The target is a histidine kinase from Thermoproteaceae, possibly a single domain of it.

Target sequence: MVAPAGGLKAGDLVRRPPVTITPQATLLEAVDRLVEHNIGALVVVRPEEPDAALAVISERDVVKALNMRMALSSPVEAFMSPGVISVEASEPVSRAAELMWRYNIRHLVVTKGGRLYGVISIRDLLRPESLKSLCRSQ

Starting nanobody, numbered sequentially along the chain: EVQLVESGGGLVQPGGSLRLSCAASGFTVSEAWMSWVRQAPGKGLEWIGRITNDGDTSYNPSLQSLVTISRDNSKNTLYLQMNSLRAEDTATYYCARMGTIYNPNHYWGQGTTVTVSS

Co-folded model of the target and the binder:
Amino acid sequence: MVAPAGGLKAGDLVRRPPVTITPQATLLEAVDRLVEHNIGALVVVRPEEPDAALAVISERDVVKALNMRMALSSPVEAFMSPGVISVEASEPVSRAAELMWRYNIRHLVVTKGGRLYGVISIRDLLRPESLKSLCRSQ
Amino acid sequence: EVQLVESGGGLVQPGGSLRLSCAASGFTVSEAWMSWVRQAPGKGLEWIGRITNDGDTSYNPSLQSLVTISRDNSKNTLYLQMNSLRAEDTATYYCARMGTIYNPNHYWGQGTTVTVSS
Repeated sequence: MVAPAGGLKAGDLVRRPPVTITPQATLLEAVDRLVEHNIGALVVVRPEEPDAALAVISERDVVKALNMRMALSSPVEAFMSPGVISVEASEPVSRAAELMWRYNIRHLVVTKGGRLYGVISIRDLLRPESLKSLCRSQ
Repeated sequence: EVQLVESGGGLVQPGGSLRLSCAASGFTVSEAWMSWVRQAPGKGLEWIGRITNDGDTSYNPSLQSLVTISRDNSKNTLYLQMNSLRAEDTATYYCARMGTIYNPNHYWGQGTTVTVSS
């Protein structure tokens, strides 16, 4: 399949369901999920609203919590920063790149119809098809 | 400039109660997520709980029967009510304004010391 004219969309970079965690889950559970799934970030969702991202927890956030000597039993909501930066799945990959640069973030929530669809990383922007799309839009 | 000033600490007997205050300036308390943490001598930080901008509270399960977080928006002040205090509750207590994705810095007060001893 040939890439669409004008390049890839942010949703095209999503290869798997987002890995989520609740605000009440522990710092240790966050570590376990990051390792188990071999990923750099988790999406925090409330159990009653699984389609609404509350925050993103990255490996960097875990490192900061451990540096502060927070107990491993500490809940995610004790060290998360509420709020997300997101891009709709229909928007171009260049918009995703711009948001990551503008806000100095390495993981971006992708929404589809306003609902949590996935997470993409700065590494996803380094895939050959993404790089071709970004270069064409310069 | 964001500032948080805790007060109300001191010496209290076991079984006693204290209400700690956190006076905020440079921002509106009801527009932020606010938290209380504590640090016992020689220990790491222990999260006590938080109150969201909408007023929802959440607490450390090990402490939830002993503490209550509230705020007075007219005074731009956060409170921590602590009851049935024990020697293990001896710590420096800090209030914090939690960071957001747009401003990731957490802001901390200087702390107020509570000593529980008989």

All structures here are computed, and every effect on binding is a prediction drawn from them, not a measurement.

## Mutant 1: R50K+Y102L+H106L

With R50K+Y102L+H106L, the binder is predicted to grip the target worse than the starting design does. Originally, Arg50 in CDR2 forms a salt bridge with target Glu77. In CDR3, Tyr102 rests against target Ile85 and Tyr103, and His106 grazes target Phe79, Met80 and Ser81. The mutant cannot be placed reliably on the target, so contacts cannot show which mutation is responsible. The starting design remains the current lead.

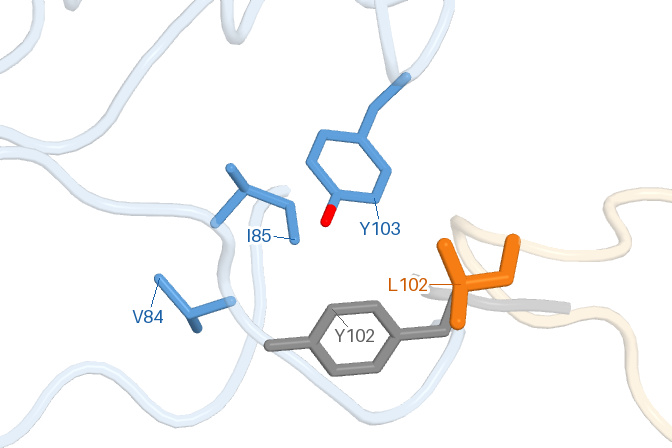
Y102L near target Val84, Ile85 and Tyr103, with the old side chain in gray, the new one in orange and target residues in blue. These views use one predicted model apiece and draw its polar contacts as dashes; a bond that most other predictions lack is treated as absent in the text.

## Mutant 2: W33Y+M98H+G99A

With W33Y+M98H+G99A, the modelled complex seems more loosely bound. Trp33 in CDR1 covers target Leu54, Met80 and Pro82, whereas the smaller tyrosine keeps only Pro82. In CDR3, His98 replaces methionine's glancing contacts with packing against target Ala78 and a hydrogen bond to the Met80 backbone. Ala99, like glycine, only brushes target Ser81 and Pro82. The reduced cover at position 33 may be costly, but the three effects cannot be separated here.

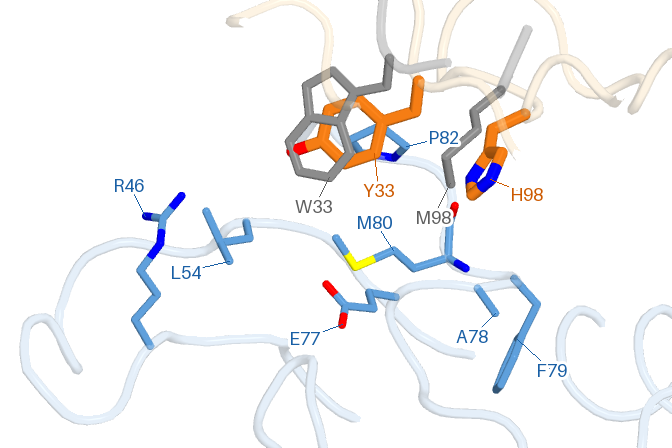
W33Y and M98H beside target residues including Leu54, Ala78, Met80 and Pro82.

## Mutant 3: H106F

H106F is predicted to be highly favorable for binding. Where histidine only skims target Phe79, Met80 and Ser81, phenylalanine packs against Phe79, and a nonpolar ring probably suits that aromatic neighbor better than a polar one. Elsewhere, framework Leu45 gains a backbone-to-backbone hydrogen bond with target Ala71, while binder Trp33 loses target Leu54. This mutant becomes the current lead.

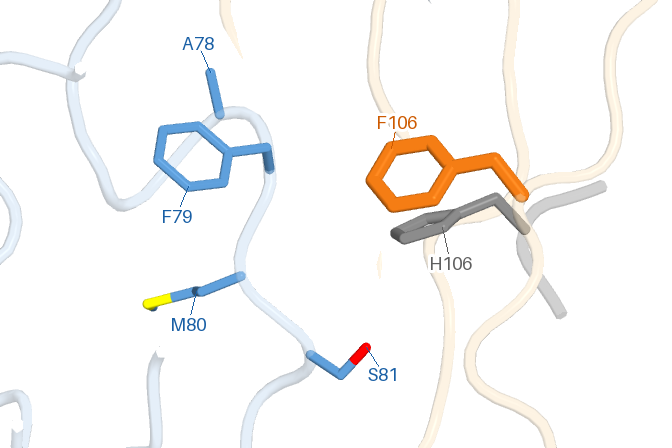
H106F beside target Ala78, Phe79, Met80 and Ser81.

## Mutant 4: S58R

Built from the current lead, the S58R mutant is predicted to be neither a stronger nor a weaker binder. Ser58 in CDR2 hydrogen-bonds to target Glu77. Arginine makes a salt bridge instead and lies against both Glu77 and target Gln24, while binder Ile101 picks up target Val84. Because binder Arg50 already pairs with Glu77, a second positive charge may add little. The mutation is not kept.

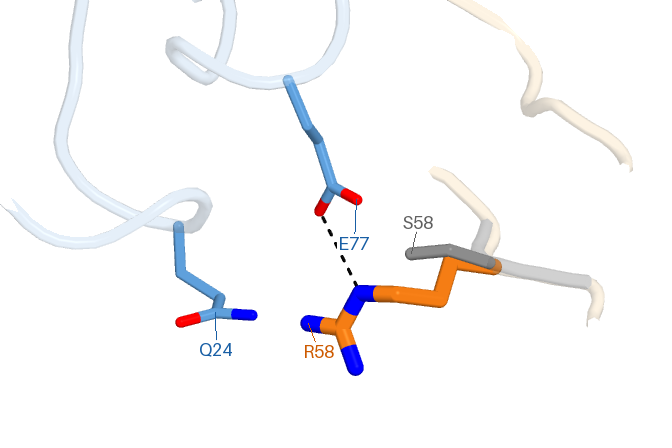
S58R with target Gln24 and Glu77.

## Mutant 5: I101Y+P104G+N105D

The computed effect of I101Y+P104G+N105D on binding is detrimental. In CDR3, Tyr101 keeps isoleucine's contact with target Ile85, adds target Val56, Gly83 and Ile105, and hydrogen-bonds to the target backbone at Pro82 and His107. Gly104 and Asp105 hardly reach target Lys64, and binder Phe106 comes off target Phe79. That loss, or a looser loop once glycine replaces proline, may outweigh the tyrosine's wider reach.

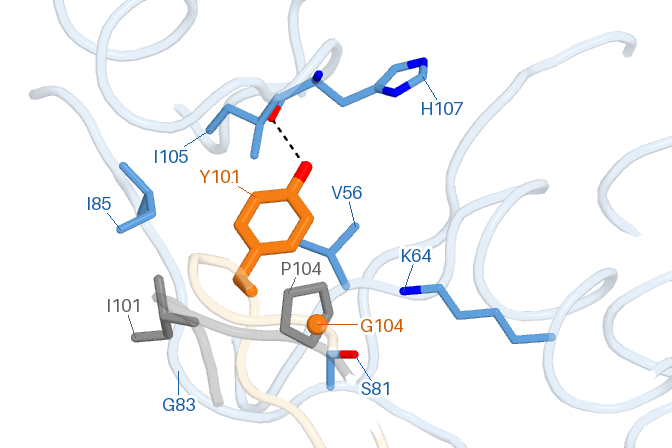
I101Y and P104G among target residues including Val56, Lys64, Ile85 and His107.

## Mutant 6: M98H

With M98H, the binder is expected to grip the target better. Met98 makes only faint contact with target Glu77, Ala78 and Met80. Histidine settles against Ala78 and hydrogen-bonds to the Met80 backbone, and binder Ile101 gains target Val84. The ring appears to combine packing with a polar group that the target's main chain can use. This suggests that the loss in mutant 2 comes from its other mutations. The current lead now carries M98H+H106F.

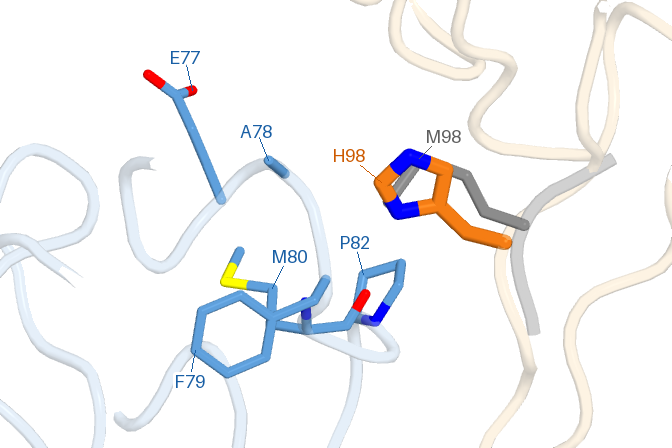
M98H beside target Glu77, Ala78, Phe79, Met80 and Pro82.

## Mutant 7: R50H+T100I+N105R

With R50H+T100I+N105R, the predicted complex seems less tightly bound. His50 still touches target Glu77, but this shorter, mostly uncharged side chain loses arginine's salt bridge. In CDR3, Ile100 grazes target Ser81 as threonine does, and Arg105 gives up asparagine's light touch on target Lys64 without finding a steady partner. The missing salt bridge is the likeliest cause, although it is not tested alone.

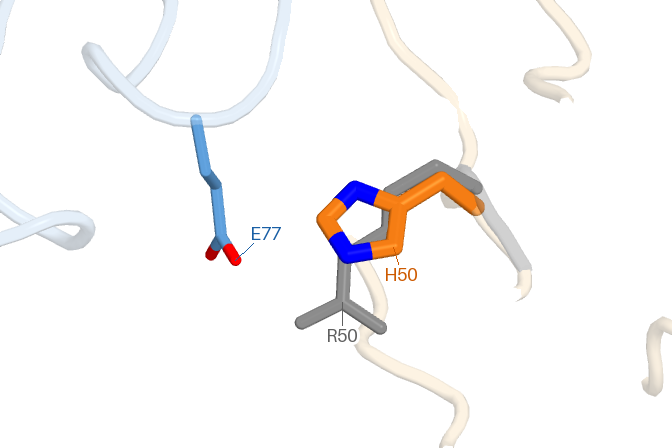
R50H next to target Glu77.

## Mutant 8: F106L

F106L is predicted to be about neutral for binding. Leucine packs against target Met68 in place of Phe79. In the framework, Trp108 loses its own contact with Met68, and Leu45 gains target Met70. Position 106 therefore seems not to need an aromatic ring, provided a hydrophobic side chain finds a nonpolar partner. The current lead keeps Phe106.

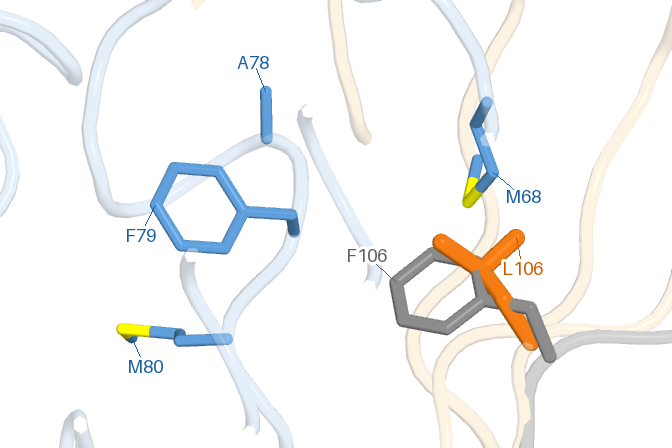
F106L with target Met68, Ala78, Phe79 and Met80.

## Mutant 9: G99M

Made from the current lead, the G99M mutant is predicted to be a far weaker binder. Gly99 sits lightly by target Ser81 and Pro82. Methionine reaches target Lys64, which also gains a hydrogen bond with the backbone of binder Pro104. However, binder His98 loses its bond to target Met80, and binder Phe106 leaves target Phe79. A long side chain here seems to push CDR3 away from both contacts.

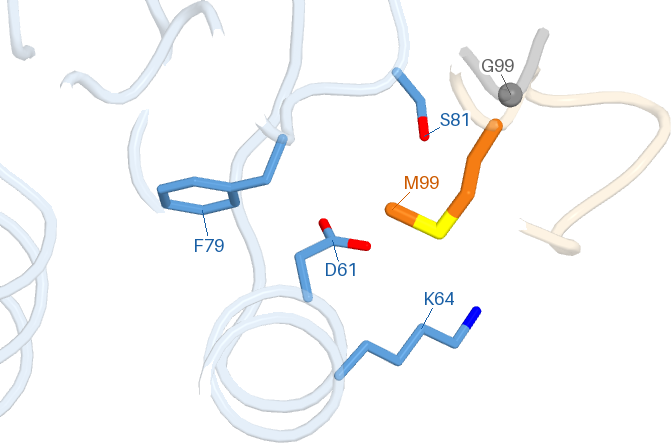
G99M among target Asp61, Lys64, Phe79 and Ser81.

## Mutant 10: I101N+P104G+N105D

I101N+P104G+N105D has a detrimental effect on predicted binding. Ile101 lies across target Gly83, Val84 and Ile85, while the polar asparagine holds only Ile85. Gly104 stays at the margin, as proline does, and Asp105 forms a salt bridge with target Lys64. The new charge pair apparently cannot offset the lost packing or added flexibility. Mutant 5 shares P104G+N105D, so that pair may itself carry a cost.

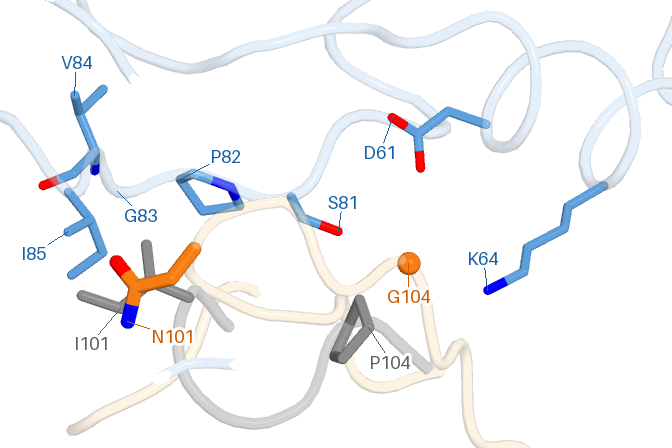
I101N and P104G near target residues including Lys64, Gly83, Val84 and Ile85.

## Mutant 11: H98I

With H98I, the binder's predicted grip on the target is far worse. Histidine's packing against target Ala78 and its bond to the Met80 backbone give way to faint contact with Met80 and Pro82. Binder Phe106 also loses target Phe79, though binder Tyr102 gains target Ile85. Isoleucine's side chain cannot hydrogen-bond, and its branched shape may fit poorly here.

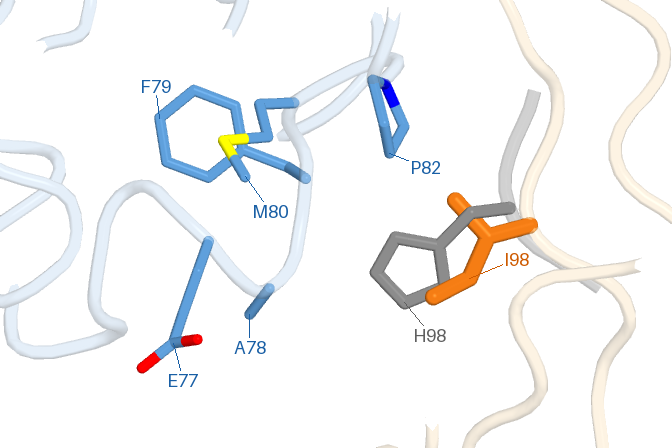
H98I beside target Glu77, Ala78, Phe79, Met80 and Pro82.

## Mutant 12: G99W

With G99W, the computed complex seems much more loosely bound. Glycine hardly meets the target, whereas tryptophan spreads over target Asp61, Lys64, Met68 and Phe79. In exchange, binder Phe106 loses Phe79, and binder Ile101 loses target Gly83 and Val84. As with methionine, bulk at position 99 appears to make its contacts by displacing more useful ones.

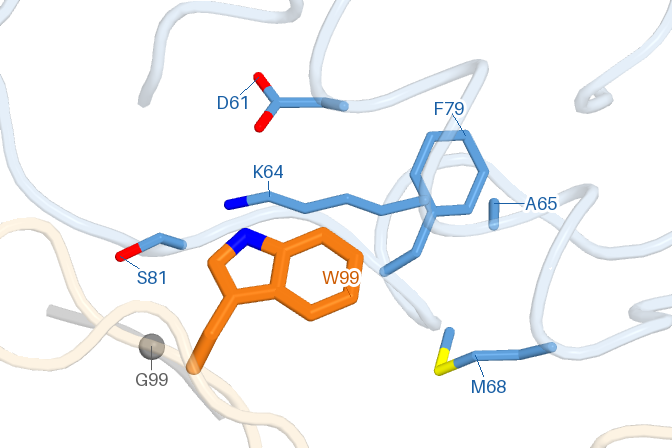
G99W among target residues including Asp61, Lys64, Met68 and Phe79.

## Mutant 13: S58A

S58A is expected to be roughly neutral for binding. Alanine drops serine's hydrogen bond to target Glu77 and only brushes that residue. The bond seems dispensable, perhaps because binder Arg50 still holds the carboxylate. Together with mutant 4, this marks position 58 as tolerant. The current lead is unchanged.

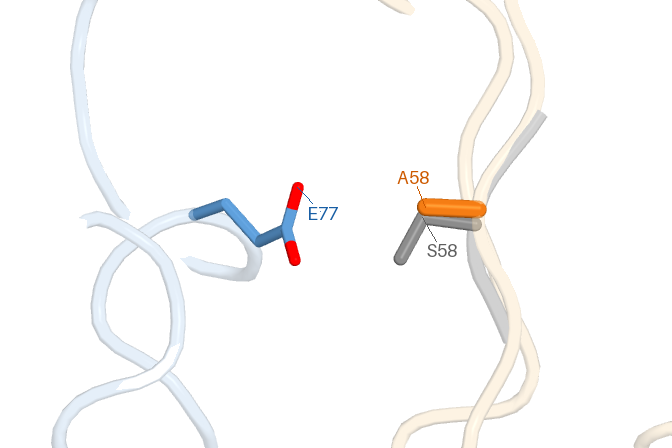
S58A next to target Glu77.

## Mutant 14: H98A

The H98A mutant, derived from the current lead, is by far the weaker binder in the predictions. Alanine loses the packing against target Ala78 and the bond to Met80, only skimming Met80 and Pro82. Binder Trp33 regains target Leu54, which does not compensate. Since a small side chain also fares badly, crowding alone is unlikely to explain the sensitivity of position 98.

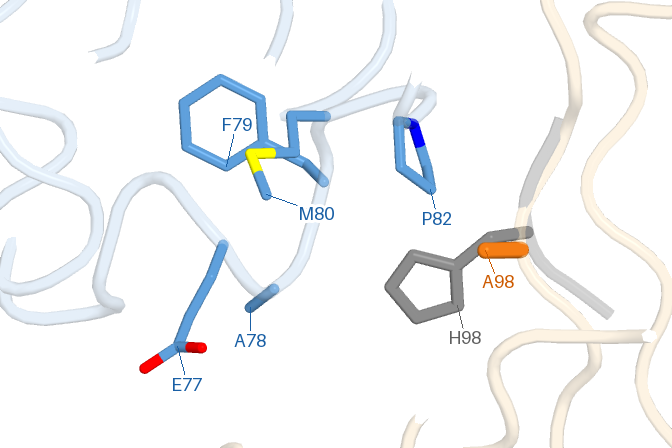
H98A with target Glu77, Ala78, Phe79, Met80 and Pro82.

## Mutant 15: H98E

The predicted effect of H98E on binding is severely detrimental. No dependable bound arrangement emerges, so there are no new contacts to compare with histidine's at target Ala78 and Met80. A negative charge near target Glu77 could be unwelcome, but that is an inference from chemistry alone.

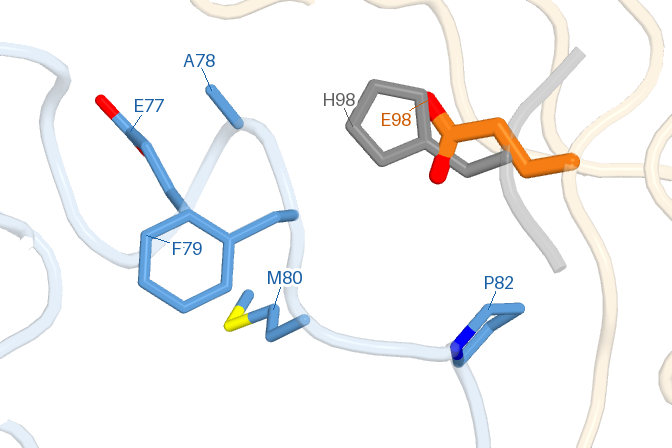
H98E shown with target Glu77, Ala78, Phe79, Met80 and Pro82.

## Mutant 16: R50V+I101Y+F106E

With R50V+I101Y+F106E, the modelled binder grips the target worse. Val50 loses the salt bridge and scarcely reaches target Glu77. Tyr101 covers target Gly83, Val84 and Ile85, as isoleucine does, and Glu106 trades packing against target Phe79 for a salt bridge with target Lys64. Binder Leu45 loses its backbone bond to target Ala71, while binder Trp33 regains target Leu54. The mutations at 50 and 106 are the likelier causes, though neither is isolated.

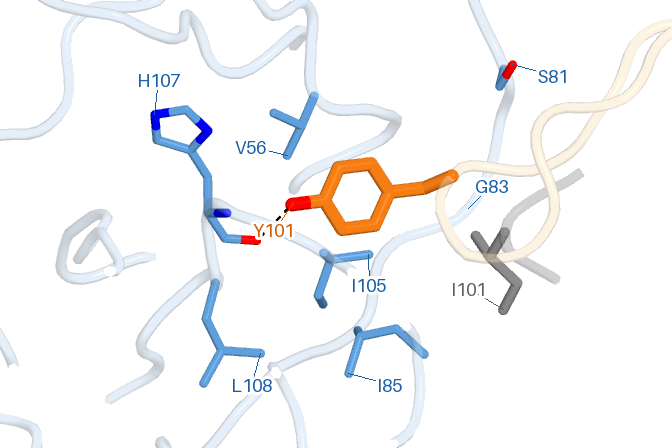
I101Y among target residues including Val56, Gly83, Ile85 and His107.

## Mutant 17: S58R+I101P+F106M

S58R+I101P+F106M is predicted to be favorable for binding. Arg58 replaces serine's hydrogen bond with a salt bridge to target Glu77 and packs against it and target Gln24. Pro101 preserves the contacts with target Gly83, Val84 and Ile85, Met106 preserves the one with target Phe79, and binder Tyr102 gains target Ile85. Proline may stiffen CDR3 while flexible methionine adapts to its partner. S58R alone is neutral in an earlier background, and no single mutation can be credited. All three are kept.

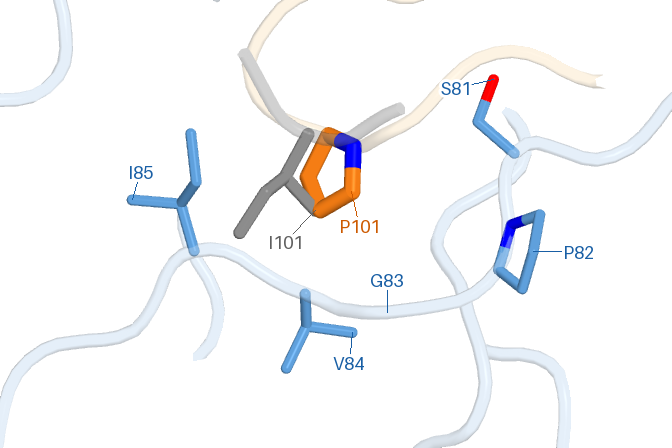
I101P along target Ser81, Pro82, Gly83, Val84 and Ile85.

## The best design and what the target wants

Mutant 17 ranks best overall. It differs from the start by S58R+M98H+I101P+H106M and is predicted to bind far better, with a confidently modelled interface.

Final sequence: EVQLVESGGGLVQPGGSLRLSCAASGFTVSEAWMSWVRQAPGKGLEWIGRITNDGDTRYNPSLQSLVTISRDNSKNTLYLQMNSLRAEDTATYYCARHGTPYNPNMYWGQGTTVTVSS

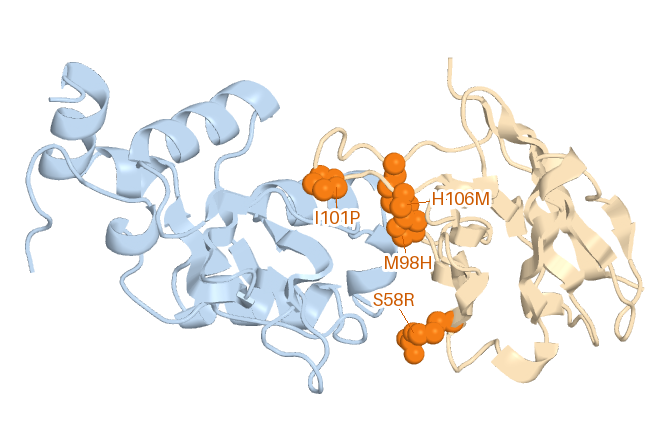
The whole final complex, with the target in pale blue, the binder in pale orange and the side chains that differ from the start as orange spheres.

The predictions favor a binder that fits closely along the target from Glu77 to Ile85. The clearest preferences are in CDR3: histidine at 98 to engage target Ala78 and the Met80 backbone, glycine at 99, and a hydrophobic side chain at 106 facing target Phe79 or Met68. Proline or isoleucine at 101 suits target Gly83 through Ile85, and arginine at 50 suits target Glu77, though these preferences rest on combined mutations. Position 58 accepts serine, alanine or arginine.

Nonpolar side chains complete the modelled interface. Binder Trp33 covers target Met80 and Pro82, and binder Tyr102 meets target Ile85 and Tyr103. In the unmutated framework, Trp47 lies on target Pro75, Glu77 and Ala78, while Leu45 and Trp108 share target Met68. Leu45 also touches target Met70 and forms backbone hydrogen bonds with target Arg69 and Ala71.

The predictions argue most strongly against replacing His98 or adding bulk at 99. With less certainty, they disfavor removing Arg50, shrinking Trp33, placing an acid at 106 or introducing P104G+N105D. No mutant that gains a contact with target Lys64 improves predicted binding, and each gives up packing elsewhere, so new contacts look worthwhile mainly when the existing CDR3 fit survives.